# Side-chain swaps in a nanobody against a helix-turn-helix regulator

The target was a helix-turn-helix transcriptional regulator from Micrococcaceae.

Target sequence: MNRQEPEGPRFAAQDQPEQLLTRNQVAQWLNMAPKTLANLASSGRGPDYVKFPGGALRYERAVVEAWIASSRRSAA

Starting nanobody, numbered sequentially along the chain: EVQLVESGGGLVQPGGSLRLSCAASGSVFNIYFMAWYRQAPGKGRELVAGILNNGGTTYADSVKGRFTISRDNAKNTLYLQMNSLRPEDTAVYYCAFLLRQGIGGGSRRYWGQGTLVTVSS

This is the structural model for those sequences.
């Protein structure tokens, strides 16, 4: 019974590049409210994420970067 | 059930070129993101390049200008054109697909079995 996950894996340190981001980290990176990012996800228009046991959501940095690149074309 | 099959690996001399392919088969719906990763002997797995279903791309700094990722949505196939190959590019290359699990459900990642690229004289 593991409703509360301990701190994330230590490999977010120097051995592996940081590849997983929380919604708040992505929202801050994109300069948008976390609710706005959540609405994009629920509508299928935002960067997608992976669900972990216990309900945690994580975004891969590569996916967000690719999403940013594609979104610049739709700024019109 | 989704299976990814890489092809196109092999032995090539420094300065050479190689094209990798990764084809998806099975119940393949809603491919959101496709990427190539690589793992050299004794090293961790690293991203090489990624591409979204709408064409947005990202590349590792070590391959920019030499490698080009592309996809054929009609064939559910991912490509990596590798030019100006160096011994440091020697690795097993893996493709990975993220399939969207429905709206608001996130994605599930699938991995291929890998294809070996050896750059050596």
């Amino acid at each position: 019974m593991n409703r509360q996950e301990p701190e994330g894996p230590r490999f977010a340190a120097q051995d592996q590049p940081e590849q997983l981001l929380t919604r708040n980290q992505v929202a801050q990176w994109l300069n948008m409210a976390p609710k706005t990012l959540a609405n994009l996800a629920s509508s299928g228009r935002g960067p997608d994420y992976v669900k972990f046991p216990g309900g945690a959501l994580r975004y891969e940095r590569a996916v967000v970067e690719a999403w940013i690149a594609s979104s610049r074309r739709s700024a019109a | 059930e989704v299976q990814l099959v890489e092809s196109g690996g092999g032995l090539v001399q420094p300065g050479g070129s190689l094209r990798l392919s990764c084809a998806a088969s099975g119940s393949v719906f809603n491919i959101y993101f496709m990427a190539w990763y690589r793992q050299a002997p004794g090293k961790g797995r690293e991203l090489v390049a990624g591409i979204l279903n709408n064409g947005g791309t990202t590349y590792a700094d070590s391959v920019k200008g030499r490698f080009t990722i592309s996809r054929d949505n009609a064939k559910n196939t991912l490509y990596l054109q590798m030019n100006s190959l160096r011994p440091e590019d020697t690795a097993v290359y893996y493709c990975a697909f993220l399939l969207r699990q429905g709206i608001g459900g996130g994605s599930r990642r699938y991995w291929g079995q890998g294809t070996l690229v050896t750059v050596s004289s």

All structures and binding outcomes here were predicted, and none was measured by experiment.

## T58K

The swap T58K, in CDR2, was predicted to impair binding. Threonine had rested against the target's A62 and hydrogen-bonded to its E65. Lysine might seem a natural partner for that glutamate, but the mutant could not be placed reliably on the target. A short hydroxyl-bearing side chain probably fitted this helix surface better than a long, charged one.

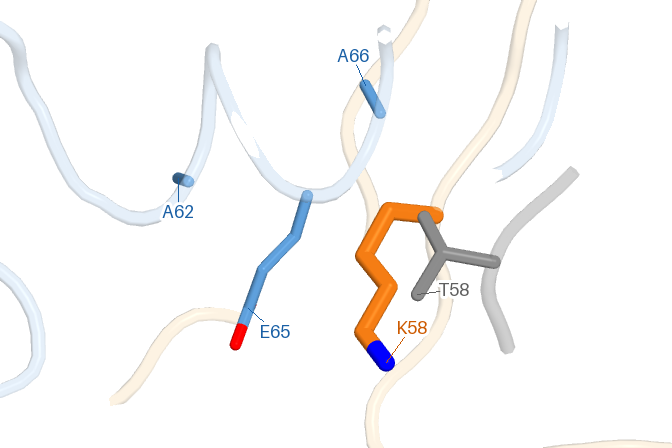
T58K near target residues A62, E65 and A66, with the old side chain gray, the new one orange and the target's residues blue. The close-ups each come from a single predicted structure, whose polar contacts are dashed; a bond that most other predictions lack is treated as absent in the text.

## F33Y

With F33Y in CDR1, the mutant ranked worse than the starting design. Phenylalanine had lain against the target's A62 and V63, and tyrosine gave no dependable binding mode. Those nonpolar side chains offer no hydrogen bond, so the added hydroxyl may have been costly to bury.

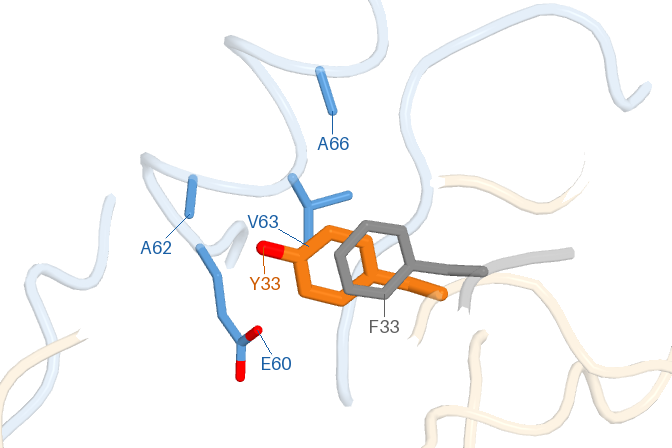
F33Y beside target residues E60, A62, V63 and A66.

## Y32L

Predicted binding was reduced by Y32L, also in CDR1. Tyrosine had hydrogen-bonded to the target backbone at G46 and D48 while covering P47, D48 and V63. Leucine has neither the hydroxyl nor the flat ring, which may explain why the mutant's placement became uncertain.

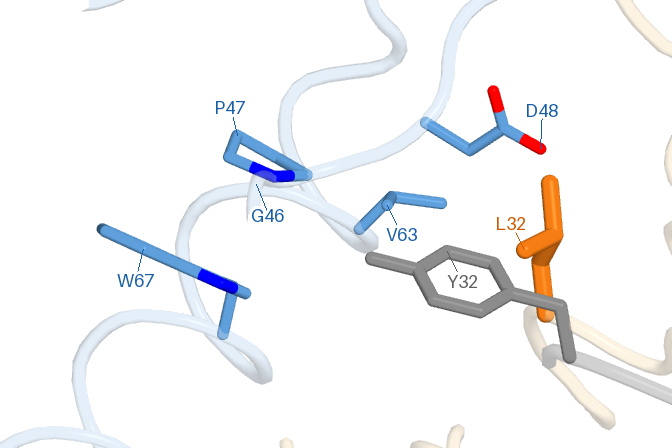
Y32L overlaid on the earlier design's pose, with target residues G46, P47, D48, V63 and W67.

## G55Y

G55Y, in CDR2, was predicted to improve binding, and the mutant became the running best. Glycine had made no lasting contact, whereas tyrosine lay against the target's R73, whose long, flat-tipped side chain suits an aromatic ring. Elsewhere, the binder's G104 gained a backbone hydrogen bond to target K51, and its R109 settled against target E60. The binder's N54 lost its hydrogen bond to target S70.

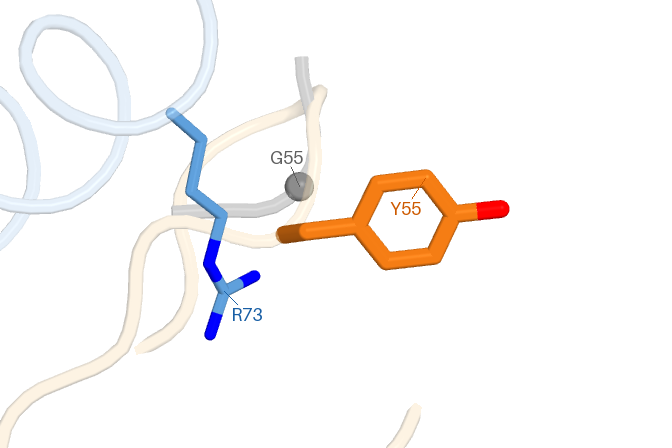
G55Y next to target residue R73.

## R109G

The CDR3 mutant R109G ranked worse than the running best. Arginine had leaned on the target's E60 and formed a salt bridge with it. Glycine removed both the charge and the contact surface, and no convincing complex emerged. E60 appeared to need a positive partner.

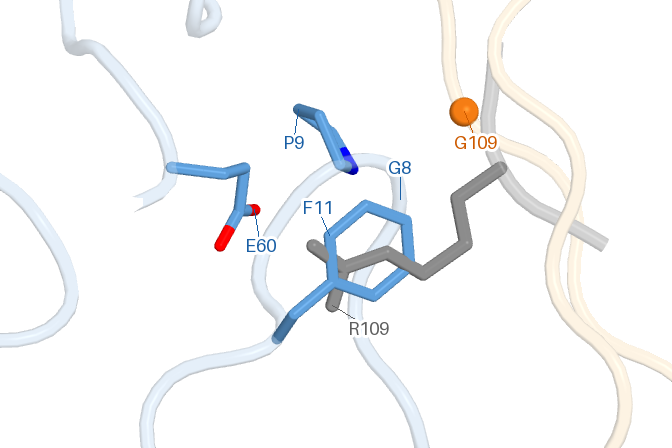
R109G with target residues G8, P9, F11 and E60.

## G56S/G105R

Predicted binding was essentially unchanged by G56S/G105R, and the pair was not kept. In CDR2, glycine 56 had only grazed the target's A66, A69 and S70, while serine touched S70 and hydrogen-bonded to the backbone of A66 and S70. In CDR3, arginine 105 stayed as marginal to target Y49 and K51 as glycine had been.

The binder shifted, and its N54 regained the bond to target S70. However, its F33, Y55 and R100 lost their contacts with target A66, R73 and the G44 backbone, respectively. Gains and losses may have cancelled.

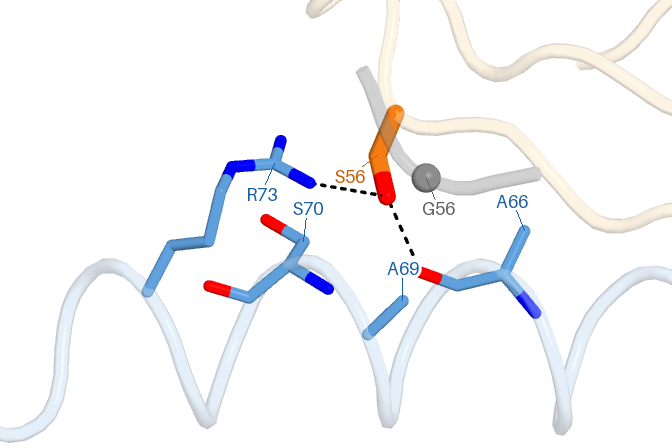
G56S among target residues A66, A69, S70 and R73.

## R109K

R109K ranked better and was carried forward. Lysine preserved arginine's packing and salt bridge with the target's E60 and also paired with its E18. The binder repositioned, bringing its framework residue Y37 against target E18, and its R45 and W111 against target P17. This cost the hydrogen bonds from binder R100 to target G44 and from binder G104 to target K51. Together with the glycine mutant, the result suggested that positive charge mattered here and that lysine delivered it more favorably.

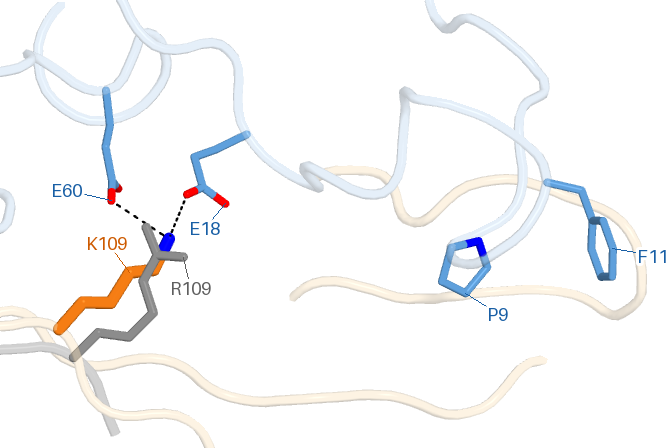
R109K with target residues P9, F11, E18 and E60.

## N53L/T57S

The CDR2 pair N53L/T57S was predicted to impair binding severely. In the running best, N53 hydrogen-bonded to the target's S70, while T57 only skimmed its A66 and A69. The mutant had no reliable placement. Leucine's inability to make that hydrogen bond was a plausible cause, although neither swap was tested alone.

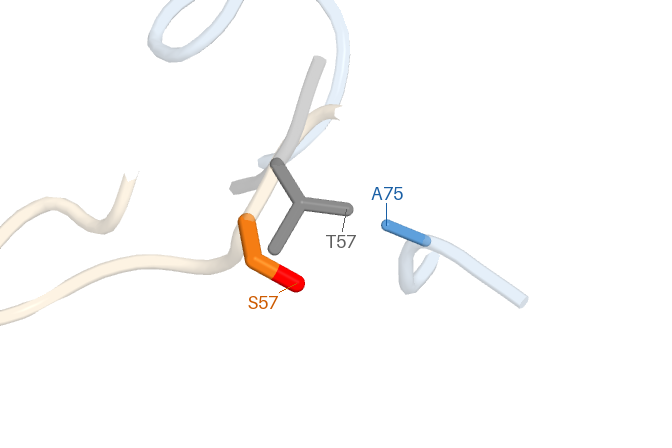
T57S near target residue A75.

## G56I/G105L

G56I/G105L ranked far below the running best. Both glycines had made only glancing contact, G56 with the target's A66, A69 and S70, and G105 with its Y49 and K51. With two bulky side chains in their place, no trustworthy complex was obtained. Position 56 had accepted serine, so branched isoleucine may have crowded the target helix or strained the loop, but the leucine could not be cleared of blame.

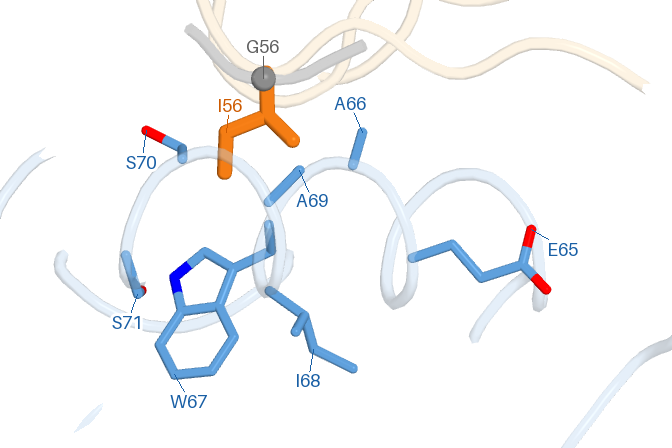
G56I overlaid on the earlier design's pose, beside target residues E65 through S71.

## Y32L/S107D

Predicted binding was sharply reduced for Y32L/S107D. Leucine again removed the tyrosine's hold on the target's G46, D48 and V63. In CDR3, S107 had hydrogen-bonded to target D48 and paired backbone to backbone with target Y49, so aspartate there would probably face a like charge. The binding mode was left unresolved. Because Y32L had already been unfavorable alone, the aspartate's share was uncertain.

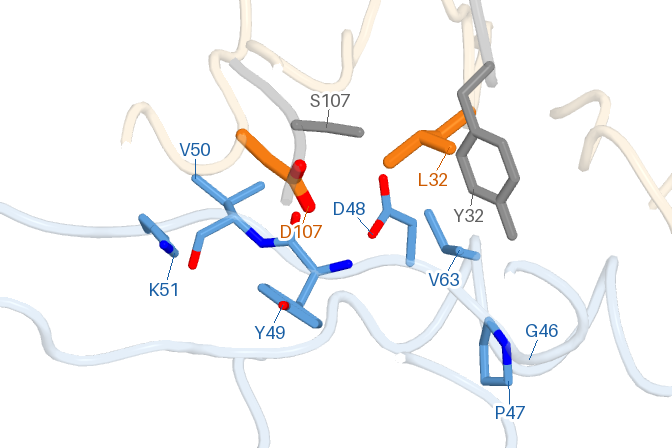
S107D and Y32L overlaid on the earlier design's pose, with target residues G46 through K51 and V63.

## T57W/G105E

The swaps T57W/G105E were predicted to improve binding, and both entered the running best. Threonine 57 had scarcely reached the target's A66 and A69, whereas tryptophan lay against its R73, giving that arginine another aromatic neighbor. Glutamate 105 turned a faint contact into a salt bridge with target K51.

The binder's Y55 and G104 also gained backbone hydrogen bonds to target R73 and K51, respectively, while its W111 left target P17. Both swaps made chemical sense, and this mutant alone could not divide the credit.

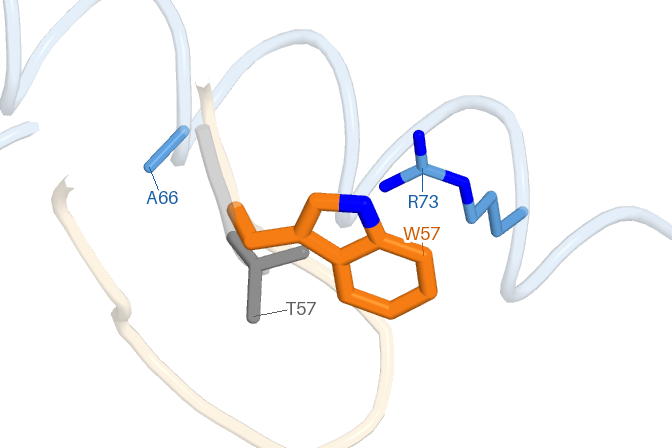
T57W with target residues A66 and R73.

## N53D

N53D made no appreciable difference to predicted binding, so asparagine stayed. Aspartate, which has nearly the same shape, kept the hydrogen bond to the target's S70. The position seemed to need a hydrogen-bonding group, with little regard for the added charge.

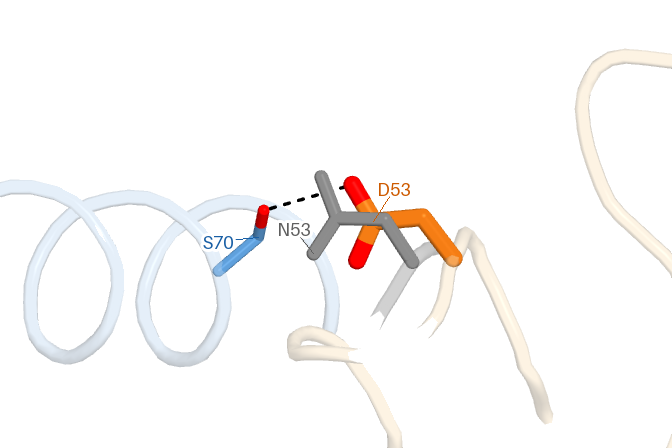
N53D beside target residue S70.

## T58S/I103Y

The mutant T58S/I103Y ranked much worse than the running best. T58 had touched the target's A62 and E65 and hydrogen-bonded to E65, while I103 in CDR3 had rested on target G44. Serine retained a hydroxyl but gave up a methyl group, and tyrosine put a large ring next to the target backbone. Either could have explained why the mutant found no well-defined position.

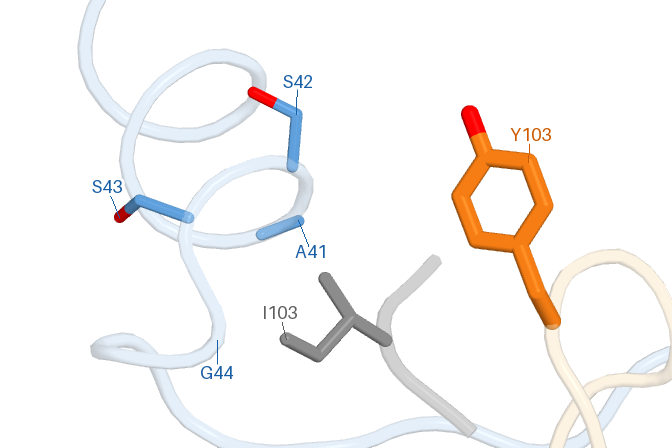
I103Y overlaid on the earlier design's pose, with target residues A41, S42, S43 and G44.

## E105I

E105I ranked about level with the running best, which kept its glutamate. Isoleucine gave up the salt bridge to the target's K51 and only brushed Y49 and K51, while the binder's I103 picked up a contact with target S42. The salt bridge thus looked dispensable, hinting that tryptophan had supplied more of the gain from T57W/G105E. Tolerance of isoleucine here also cast more suspicion on position 56 in G56I/G105L.

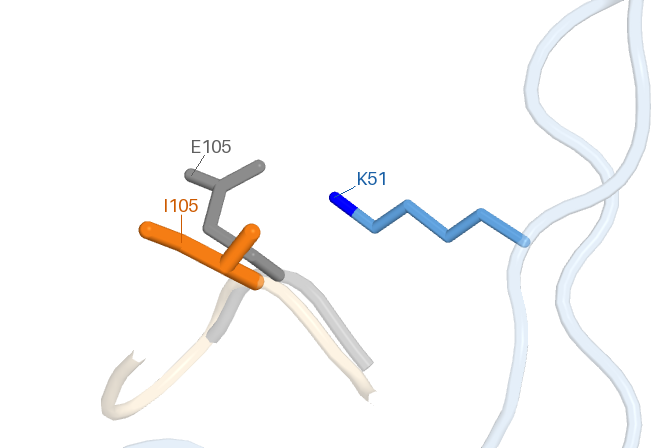
E105I next to target residue K51.

## N54D/G104D

Predicted binding was improved by N54D/G104D, making this mutant the running best. Position 54 had no persistent target contact as either asparagine or aspartate. Glycine 104 had offered only backbone hydrogen bonds to the target's Y49 and K51. Aspartate kept the backbone bond to Y49 but not to K51, and added a further hydrogen bond to Y49, a salt bridge with target R23 and packing against target A41 and S42. The binder's T58 lost contact with target A62. The contacts pointed toward D104, though the swaps were not separated.

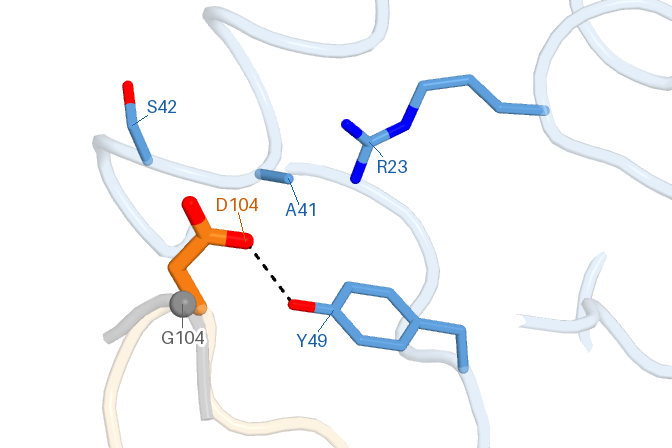
G104D among target residues R23, A41, S42 and Y49.

## W57Y/R100Q

A large drop in predicted binding followed W57Y/R100Q. W57 had covered the target's R73. R100, in CDR3, had lain along target D48, formed a salt bridge with it and hydrogen-bonded to the target's G44 backbone. The mutant could not be positioned with any certainty. Tyrosine was still aromatic whereas glutamine was uncharged, making the lost salt bridge the likelier, though unproven, cause.

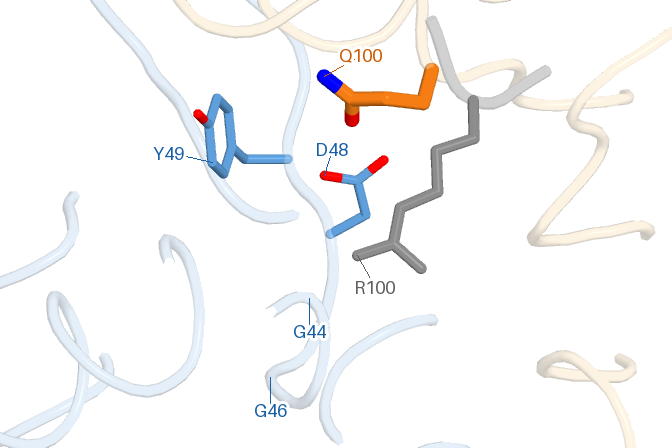
R100Q overlaid on the earlier design's pose, with target residues G44, G46, D48 and Y49.

## W57T/D104P

W57T/D104P was predicted to impair binding greatly. Threonine 57 gave up the target's R73 and merely skirted its A66 and A69. Proline 104 made backbone hydrogen bonds to target Y49 and K51, but lacked aspartate's contacts with R23, A41 and S42.

The binder's Y55 also lost its contact with target S70 and its backbone bond to R73, and binder R100 released target G44. Contacts gained by binder T58 with target A62 and by binder I103 with target S42 evidently did not compensate. Both the R73 and R23 sites had been disturbed, so neither could be singled out.

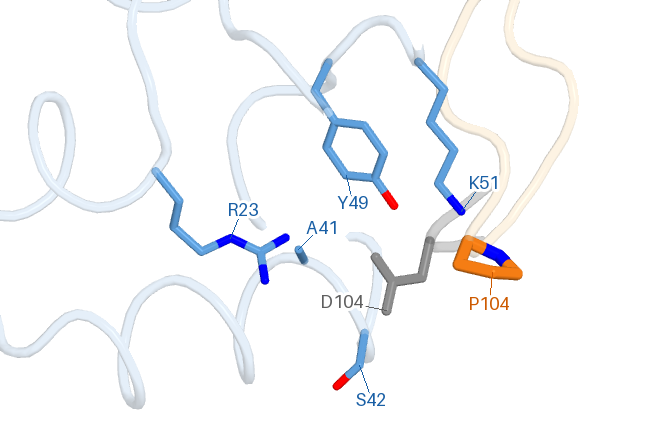
D104P with target residues R23, A41, S42, Y49 and K51.

## What the predictions favored

The best design overall carried N54D/G55Y/T57W/G104D/G105E/R109K. It ranked far better than the starting nanobody, and its interface was modelled with confidence.

Final sequence: EVQLVESGGGLVQPGGSLRLSCAASGSVFNIYFMAWYRQAPGKGRELVAGILNDYGWTYADSVKGRFTISRDNAKNTLYLQMNSLRPEDTAVYYCAFLLRQGIDEGSRKYWGQGTLVTVSS

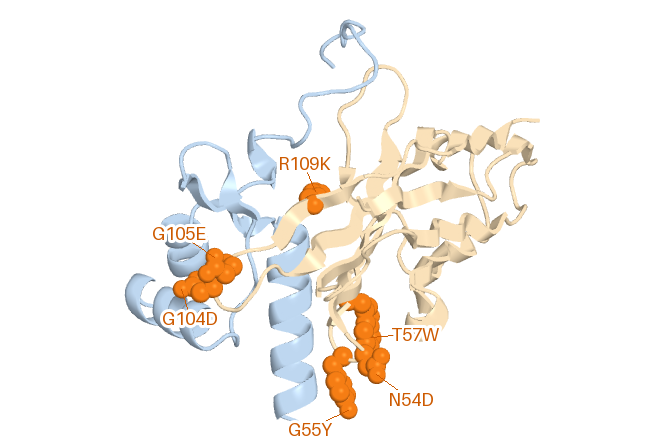
The whole final complex, with the target pale blue, the binder pale orange and the side chains that differ from the start as orange spheres.

Along the target helix bearing A62, V63, A66 and W67, the predictions favored nonpolar cover from the binder's F33, L47 and L52, although only F33 was varied. The binder's Y32 linked this patch to the target backbone at D48. Further along the helix, they favored threonine at binder position 58 for target E65, asparagine or aspartate at 53 for target S70, and aromatic rings at 55 and 57 for target R73.

In CDR3, the predictions favored complementary charges: arginine at 100 for target D48, aspartate at 104 for target R23, and lysine at 109 for target E60. The binder's S107 supplied hydrogen bonds to target D48 and Y49. Position 105 was permissive despite its salt bridge to target K51, and position 54 made no steady contact.

The clearest swaps to avoid, each unfavorable alone, were leucine at binder position 32, tyrosine at 33, lysine at 58 and glycine at 109. Paired swaps also warned, less conclusively, against bulk at 56, a large ring at 103, a nonpolar residue at 53, an acid at 107, shrinking the side chain at 57 or 58, and removing the charge at 100 or 104.